The target, the copper chaperone PCu(A)C from Xanthomonadaceae: MNALRPLLTACLLATVAFLSPAQARECTAKVKEGWVRMPPMAMPMMAGFGRIENPCAAPVTIVGASSPAFGDVSLHETRVVEGVSRMRHLPELRIAPDGAATLKPGGLHLMLMQPRAPLKEGSKVVIEFTLKDGGVLRGEFVVHKPAG

The starting design, a 94-residue minibinder: GPQTPEELAKDVEIVNQFIELLKKMKKVTKSKSEKKVIDKVIKAAKKLLKDPKKAAKIIENFMTVLLVPDEEEAKLPLEEKLKKLLKKLEELAQ

Predicted starting complex, target first:
Amino acid sequence: MNALRPLLTACLLATVAFLSPAQARECTAKVKEGWVRMPPMAMPMMAGFGRIENPCAAPVTIVGASSPAFGDVSLHETRVVEGVSRMRHLPELRIAPDGAATLKPGGLHLMLMQPRAPLKEGSKVVIEFTLKDGGVLRGEFVVHKPAG
Amino acid sequence: GPQTPEELAKDVEIVNQFIELLKKMKKVTKSKSEKKVIDKVIKAAKKLLKDPKKAAKIIENFMTVLLVPDEEEAKLPLEEKLKKLLKKLEELAQ
């Protein structure tokens, strides 16, 4: 009868030892290949492009954007309606788990309004994305002249 | 149907902001023919301020074609895009 009490005590101590905190995996969305197209002439707005990758198991939803380089930043989508290209504002952009959003000419893009200082080929700007969960995603975008 | 006062004010603002943009563009363009087309676009846009709804939509399309052109739109020179805009605005102003 006395041999069972030492065994039960040892099991309780062993189970407490195995309750060590598990390491959480870090998972963050990333901006890849961000770029800004120079307008065809001096204009107070530009378009931004790139890819936003979500390697996480949960969706990432962008609900806003800003930049210290611009007075306003917003997401838009270009669609062709009856042969006419038109853009509309997107209040949010959901990126599926293990997915990406591609921002490209003729599709999803950023509108970057009222540059606070002159920008030129090779200028770098930071765009900050506000996420639905309260988080922030920052990406670097490089200004380029149109092809040619 | 008729616009609300708020919708009218937004469309007037779109047309006026576009006229101001065109004035800035004219100051920096080197091409005499582009300057002439820009002046004609400004004149046509001003005529449309009293009924700006259709003009504002044409202008918004033009801005889309300038800033985020598709592959075919990107092939057109700026002066040709301006001439197409002018034709649309003049037809509307008749």

The site on the target is rich in methionine. It includes a loop running from M38 to P44 and strands carrying R37, M45, S85, R86, M87, M111 and M113. Every structure and binding effect described here is a computational prediction, not a measurement.

Binder T64, in helix 3, rests against target T78, S85, R86 and M87. What consequence does T64M have for binding? Predicted binding becomes weaker, so the start remains the running best. The variant cannot be placed on the target with confidence, which leaves no contacts to explain the loss.

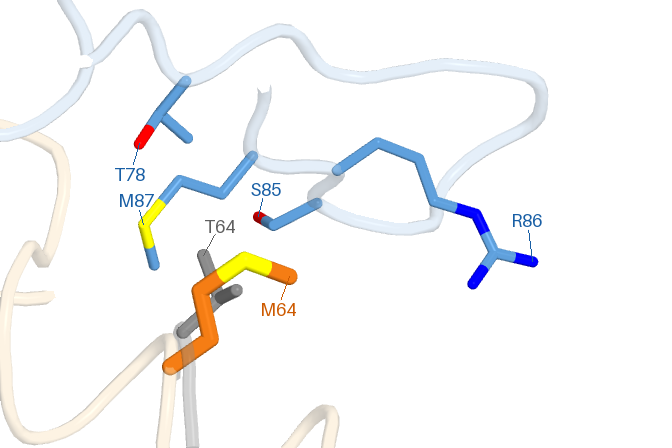
T64M beside target T78, S85, R86 and M87, with the old side chain gray, the new one orange and target residues blue. Throughout, dashed lines are the polar contacts of just the one model drawn; only those that persist from model to model count as bonds in the text.

In binder helix 3, K57 lies near the like-charged target R86, and L66 touches target P40 and M43. Is K57T/L66F an upgrade or a downgrade? A predicted upgrade, and both substitutions are carried forward. T57 makes no steady contact, while F66 adds target M41. The pose shifts, bringing binder F18 onto target P44 and M45 and parting binder N61 from target V84 and S85. Less repulsion, fuller packing or both may be responsible.

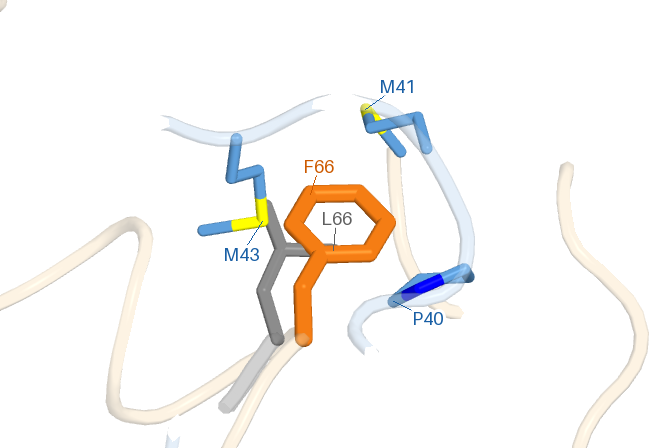
L66F beside target P40, M41 and M43.

Binder F66 covers target P40, M41 and M43, while K75, in helix 4, grazes target G148. If the binder carried F66E/K75L, would binding get stronger? No, it is predicted to weaken greatly, and the pair is dropped. No reliable pose emerges. A charge against that nonpolar loop is a plausible cause, though K75L may contribute.

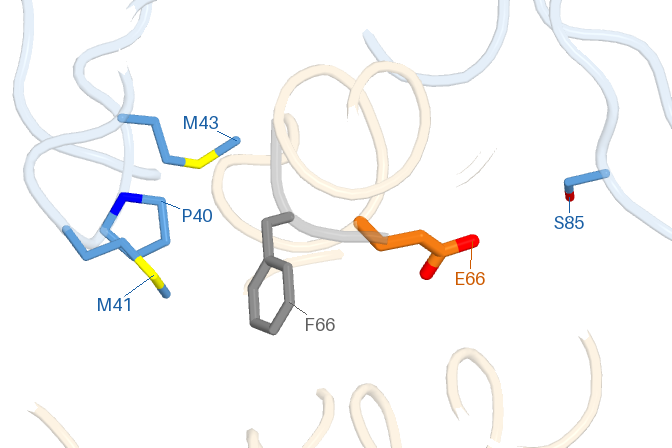
F66E, laid onto the earlier design's pose, with target P40, M41, M43 and S85.

P69, in the binder loop after helix 3, has a backbone hydrogen bond to target R37. What does P69W do to binding? Computed binding weakens, and proline stays. The hydrogen bond survives, so the contacts do not explain the result. Proline's rigidity may help shape the loop.

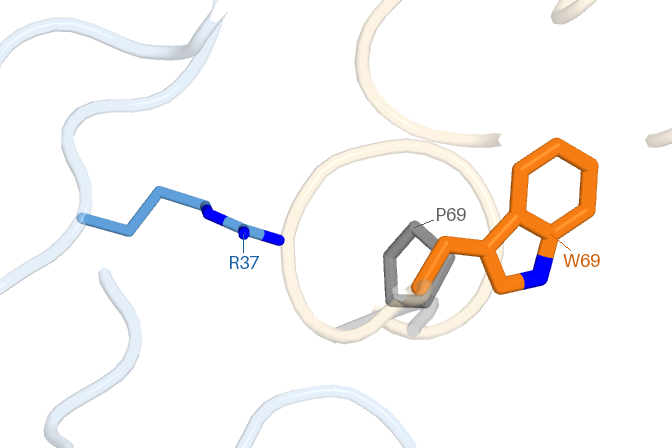
P69W beside target R37.

Binder K75 only brushes target G148. Is K75R a step up or down? Neither; the prediction is a sideways move, and lysine stays. Arginine lies more fully against that residue, but contact with the target chain's very end seems to be worth little.

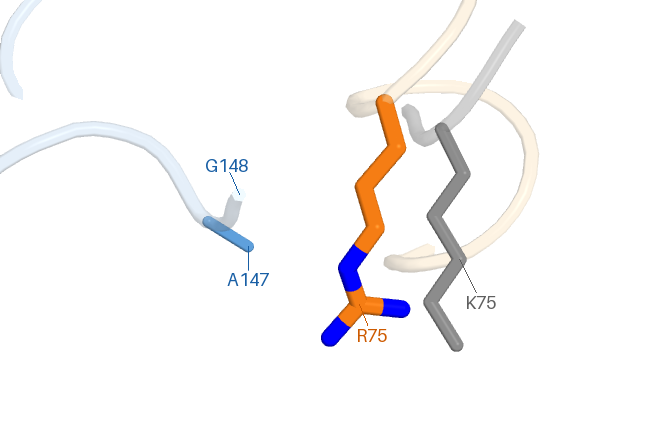
K75R beside target A147 and G148.

In the running best, binder T64 leans on target S85 alone. Would T64L strengthen binding? Yes, modelled binding gets stronger, and the substitution is kept. Leucine spans target S85, R86 and M87, and binder E60 gains a salt bridge to target R86. Since methionine fared worse here, albeit in the starting design, leucine's compact, branched shape may matter as well as its hydrophobicity.

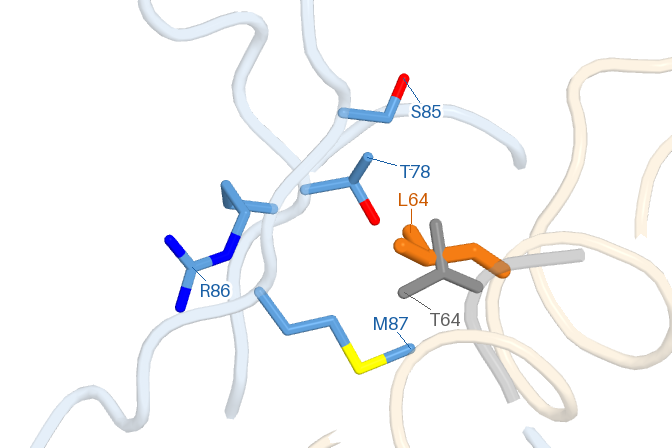
T64L beside target T78, S85, R86 and M87.

Binder P69 holds its backbone bond to target R37, and binder K75 now skims target A147. What follows from P69D/K75W? Predicted binding becomes much weaker, and neither is kept. D69 retains the bond and adds one to target S85, while W75 has no stable partner. The pose shifts, and binder F18 trades target M43, P44 and M45 for M41. Losing proline may again unsettle the loop, but the two effects cannot be separated.

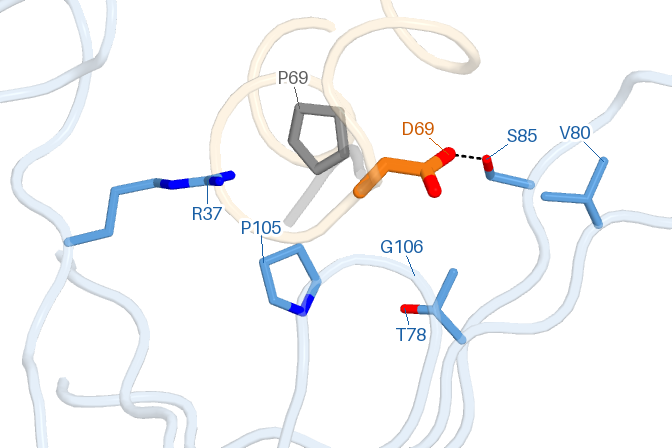
P69D beside target R37, T78, V80, S85, P105 and G106.

Binder F62, in helix 3, hardly reaches target M43. Is F62I an upgrade or a downgrade? A computed upgrade, which joins the running best. Isoleucine settles on target M45, and binder I14 gains target P44, M113 and Q114, although binder E60's salt bridge is among the contacts lost. The smaller side chain may let helix 1 seat more closely.

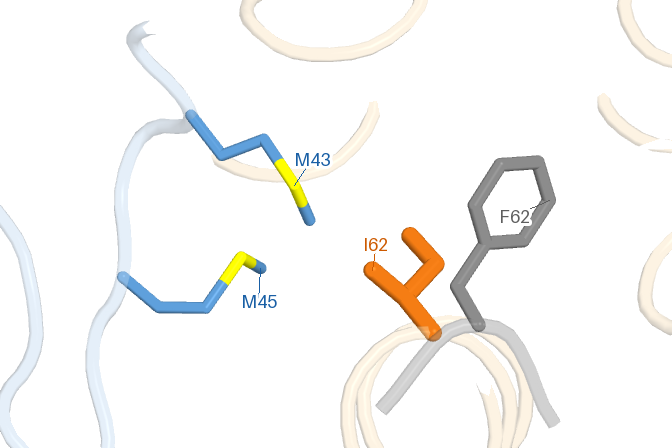
F62I beside target M43 and M45.

Binder Q17, in helix 1, touches target P44, and binder E71, in helix 4, forms a salt bridge with target R37. Would Q17L/E71D tighten binding? No, it is expected to stay about the same, and the pair is not adopted. Both contacts persist, suggesting that either acidic side chain can reach the arginine.

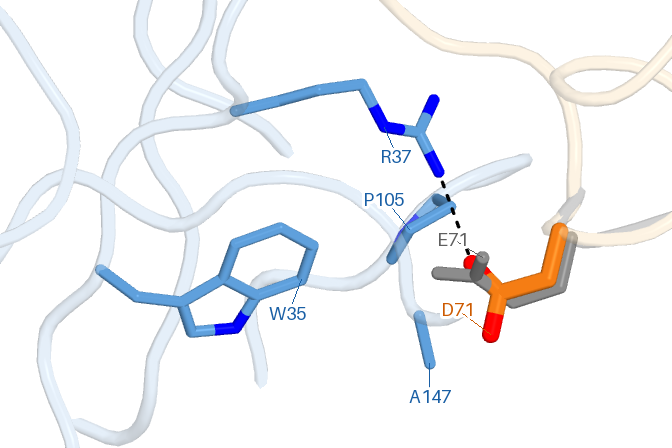
E71D beside target W35, R37, P105 and A147.

Binder M25, in helix 1, lies against target M41. How does M25Q affect binding? Predicted binding is essentially unchanged, and methionine stays. Glutamine keeps the contact and binder L21 picks up target A42, so this position appears to tolerate a polar side chain of similar length.

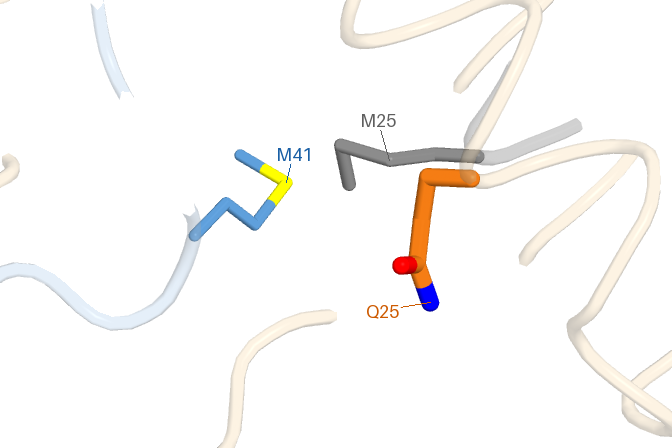
M25Q beside target M41.

Binder Q17 sits on target P44, while K81, in binder helix 5, has no lasting contact. Is Q17W/K81M an upgrade or a downgrade? A large predicted downgrade, and it is discarded. W17 touches target M43 as well as P44, and M81 grazes target P40. These added contacts do not account for the loss, and neither substitution can be singled out.

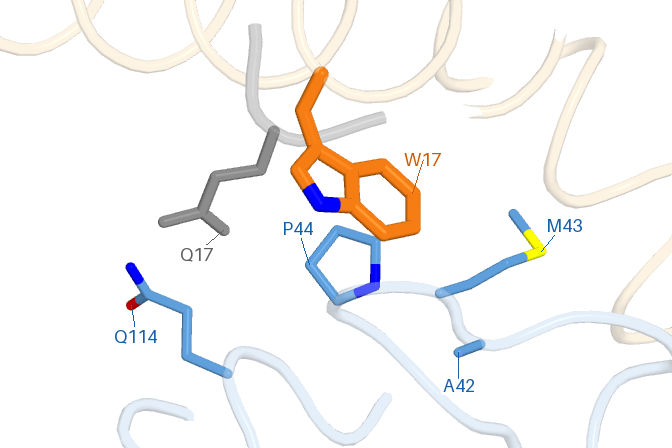
Q17W beside target A42, M43, P44 and Q114.

In binder helix 1, K10 lightly touches target G71 and Q114, and Q17 meets target P44. With K10L/Q17L, would binding get stronger? No, modelled binding weakens instead, so the running best stands. L10 rests on target Q114, and L17 stays on target P44. Q17L was tolerated alongside E71D, so suspicion falls on K10L, though the contacts offer no clear reason.

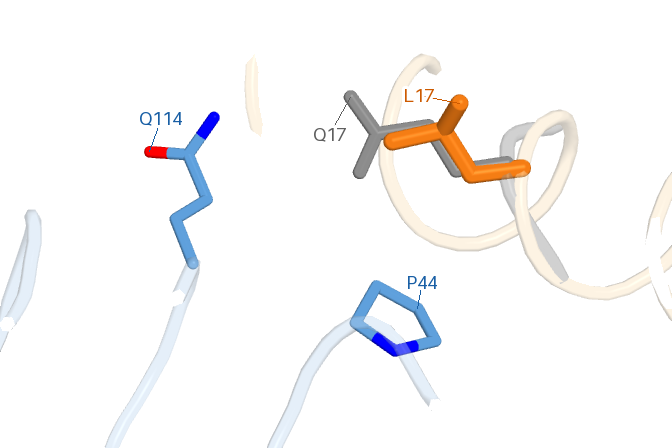
Q17L beside target P44 and Q114.

Binder loop residue D70 makes glancing contact with target R37 and P105. What consequence does D70G have? Almost none for predicted binding, and it is not kept. Glycine brushes the same residues, while binder L64 loses touch with target R86. The aspartate side chain probably contributes little.

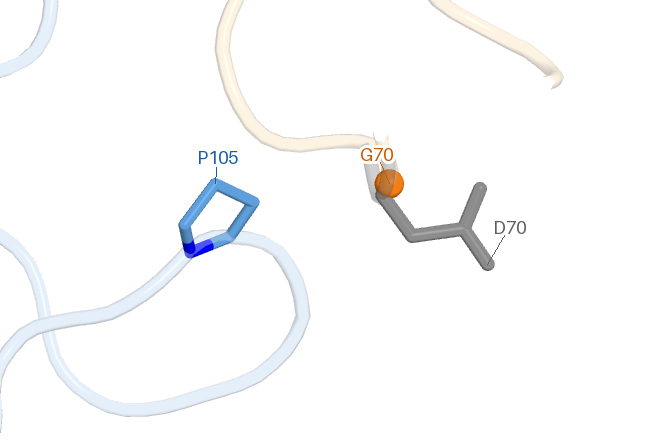
D70G beside target P105.

In binder helix 1, L8 has no steady partner on the target, and L21 presses on target M41 and M43. Is L8I/L21G a step up or down? A predicted step up, and both are carried forward. I8 still makes no steady contact, and G21 just skims target M41 and A42. Binder Q17 gains a hydrogen bond to target Q114, binder L22 reaches target M41, and binder L78 reaches target P40, while binder I14 leaves target P44. Removing bulk may let the target loop nestle differently, although L8I could share the credit.

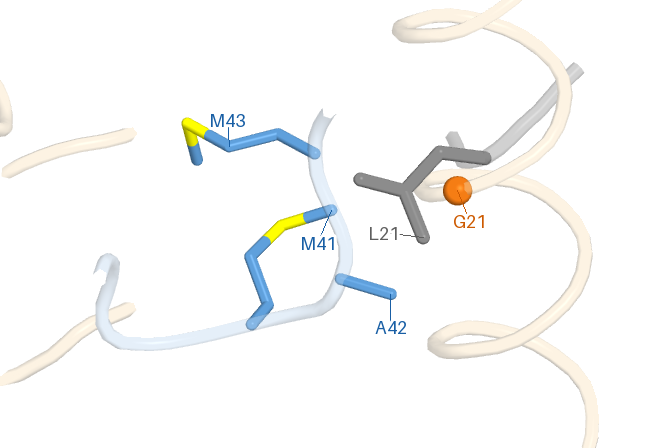
L21G beside target M41, A42 and M43.

Q3, in the binder's opening loop, has no regular contact, while E60, in helix 3, lies on target M87 and hydrogen-bonds to its backbone. Would Q3E/E60D strengthen binding? No, computed binding stays about level, and the pair is left out. E3 remains unengaged, and the shorter D60 keeps the packing without the bond. New contacts from binder I59 and M63 to target M113 may compensate.

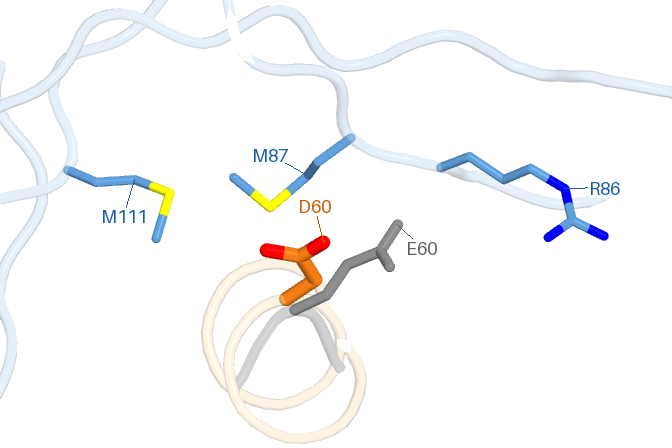
E60D beside target R86, M87 and M111.

Binder F18, in helix 1, contacts target M43. What does F18I do to binding? The prediction hardly moves, and phenylalanine stays. Isoleucine touches target M43 and M45, but losses elsewhere include the bond from binder Q17 to target Q114. Gains and losses plausibly cancel.

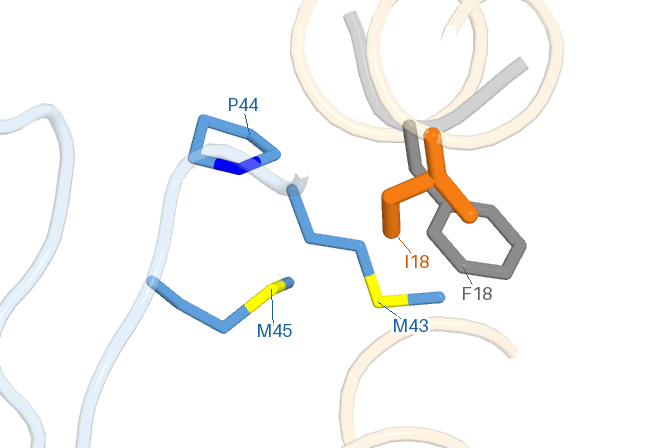
F18I beside target M43, P44 and M45.

Binder E60 engages target M87, and L67, also in helix 3, sits among target P39, M45 and M46 with a backbone hydrogen bond to target R37. Is E60F/L67Y an upgrade or a downgrade? A large downgrade in predicted binding, and it is rejected. F60 touches target H76, M87 and M111 but loses glutamate's hydrogen bond. Y67 keeps leucine's contacts and adds target M43, A47 and a bond to the backbone of target M45. Binder Q17 loses its bond to target Q114. Crowding or burial of the tyrosine hydroxyl might be costly, but the contacts do not settle the cause.

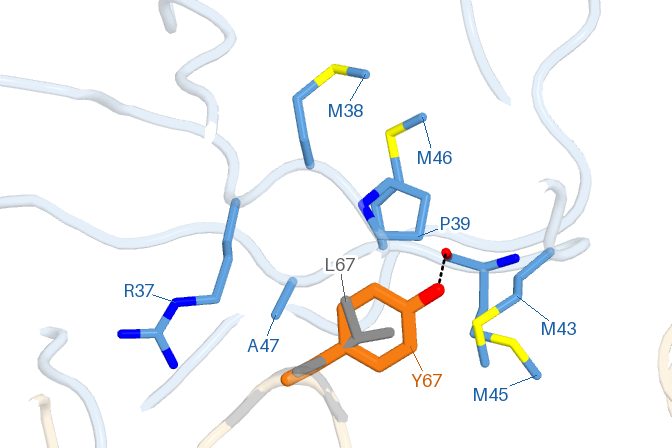
L67Y beside target R37, M38, P39, M43, M45, M46 and A47.

The best design overall carries L8I/L21G/K57T/F62I/T64L/L66F. It is predicted to bind far better than the start, with a confidently modelled interface.

Its sequence: GPQTPEEIAKDVEIVNQFIEGLKKMKKVTKSKSEKKVIDKVIKAAKKLLKDPKKAATIIENIMLVFLVPDEEEAKLPLEEKLKKLLKKLEELAQ

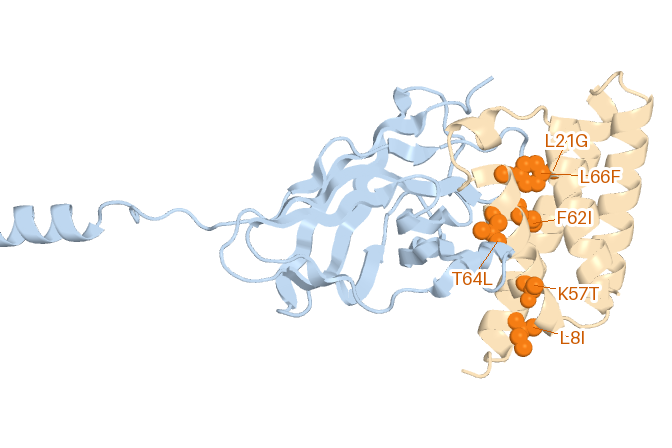
The whole final complex, with the target pale blue, the binder pale orange and side chains that differ from the start as orange spheres.

Against this target, the predictions favor a well-fitted nonpolar face over the methionines and prolines. Binder helix 3 carries its center, with branched I62 on target M45, L64 across target S85 to M87, aromatic F66 on target P40 and M43, and M63 and L67 around target M45. Binder I14, F18, L22, M25 and L78 extend that face, and the favored design pairs them with a tiny residue at 21 and an uncharged one at 57. Polar support comes from binder Q17 and E60, an acid at 71 facing target R37, and backbone bonds from binder residues 67 to 69, with proline preferred at 69.

The predictions argue against methionine at binder position 64 and tryptophan at 69. Less certainly, because these came in pairs, they discourage an acid at 66 or 69, leucine at 10, and large aromatics at 17, 60 or 67. Added bulk often brings more contacts without better predicted binding, so fit appears to count for more than size.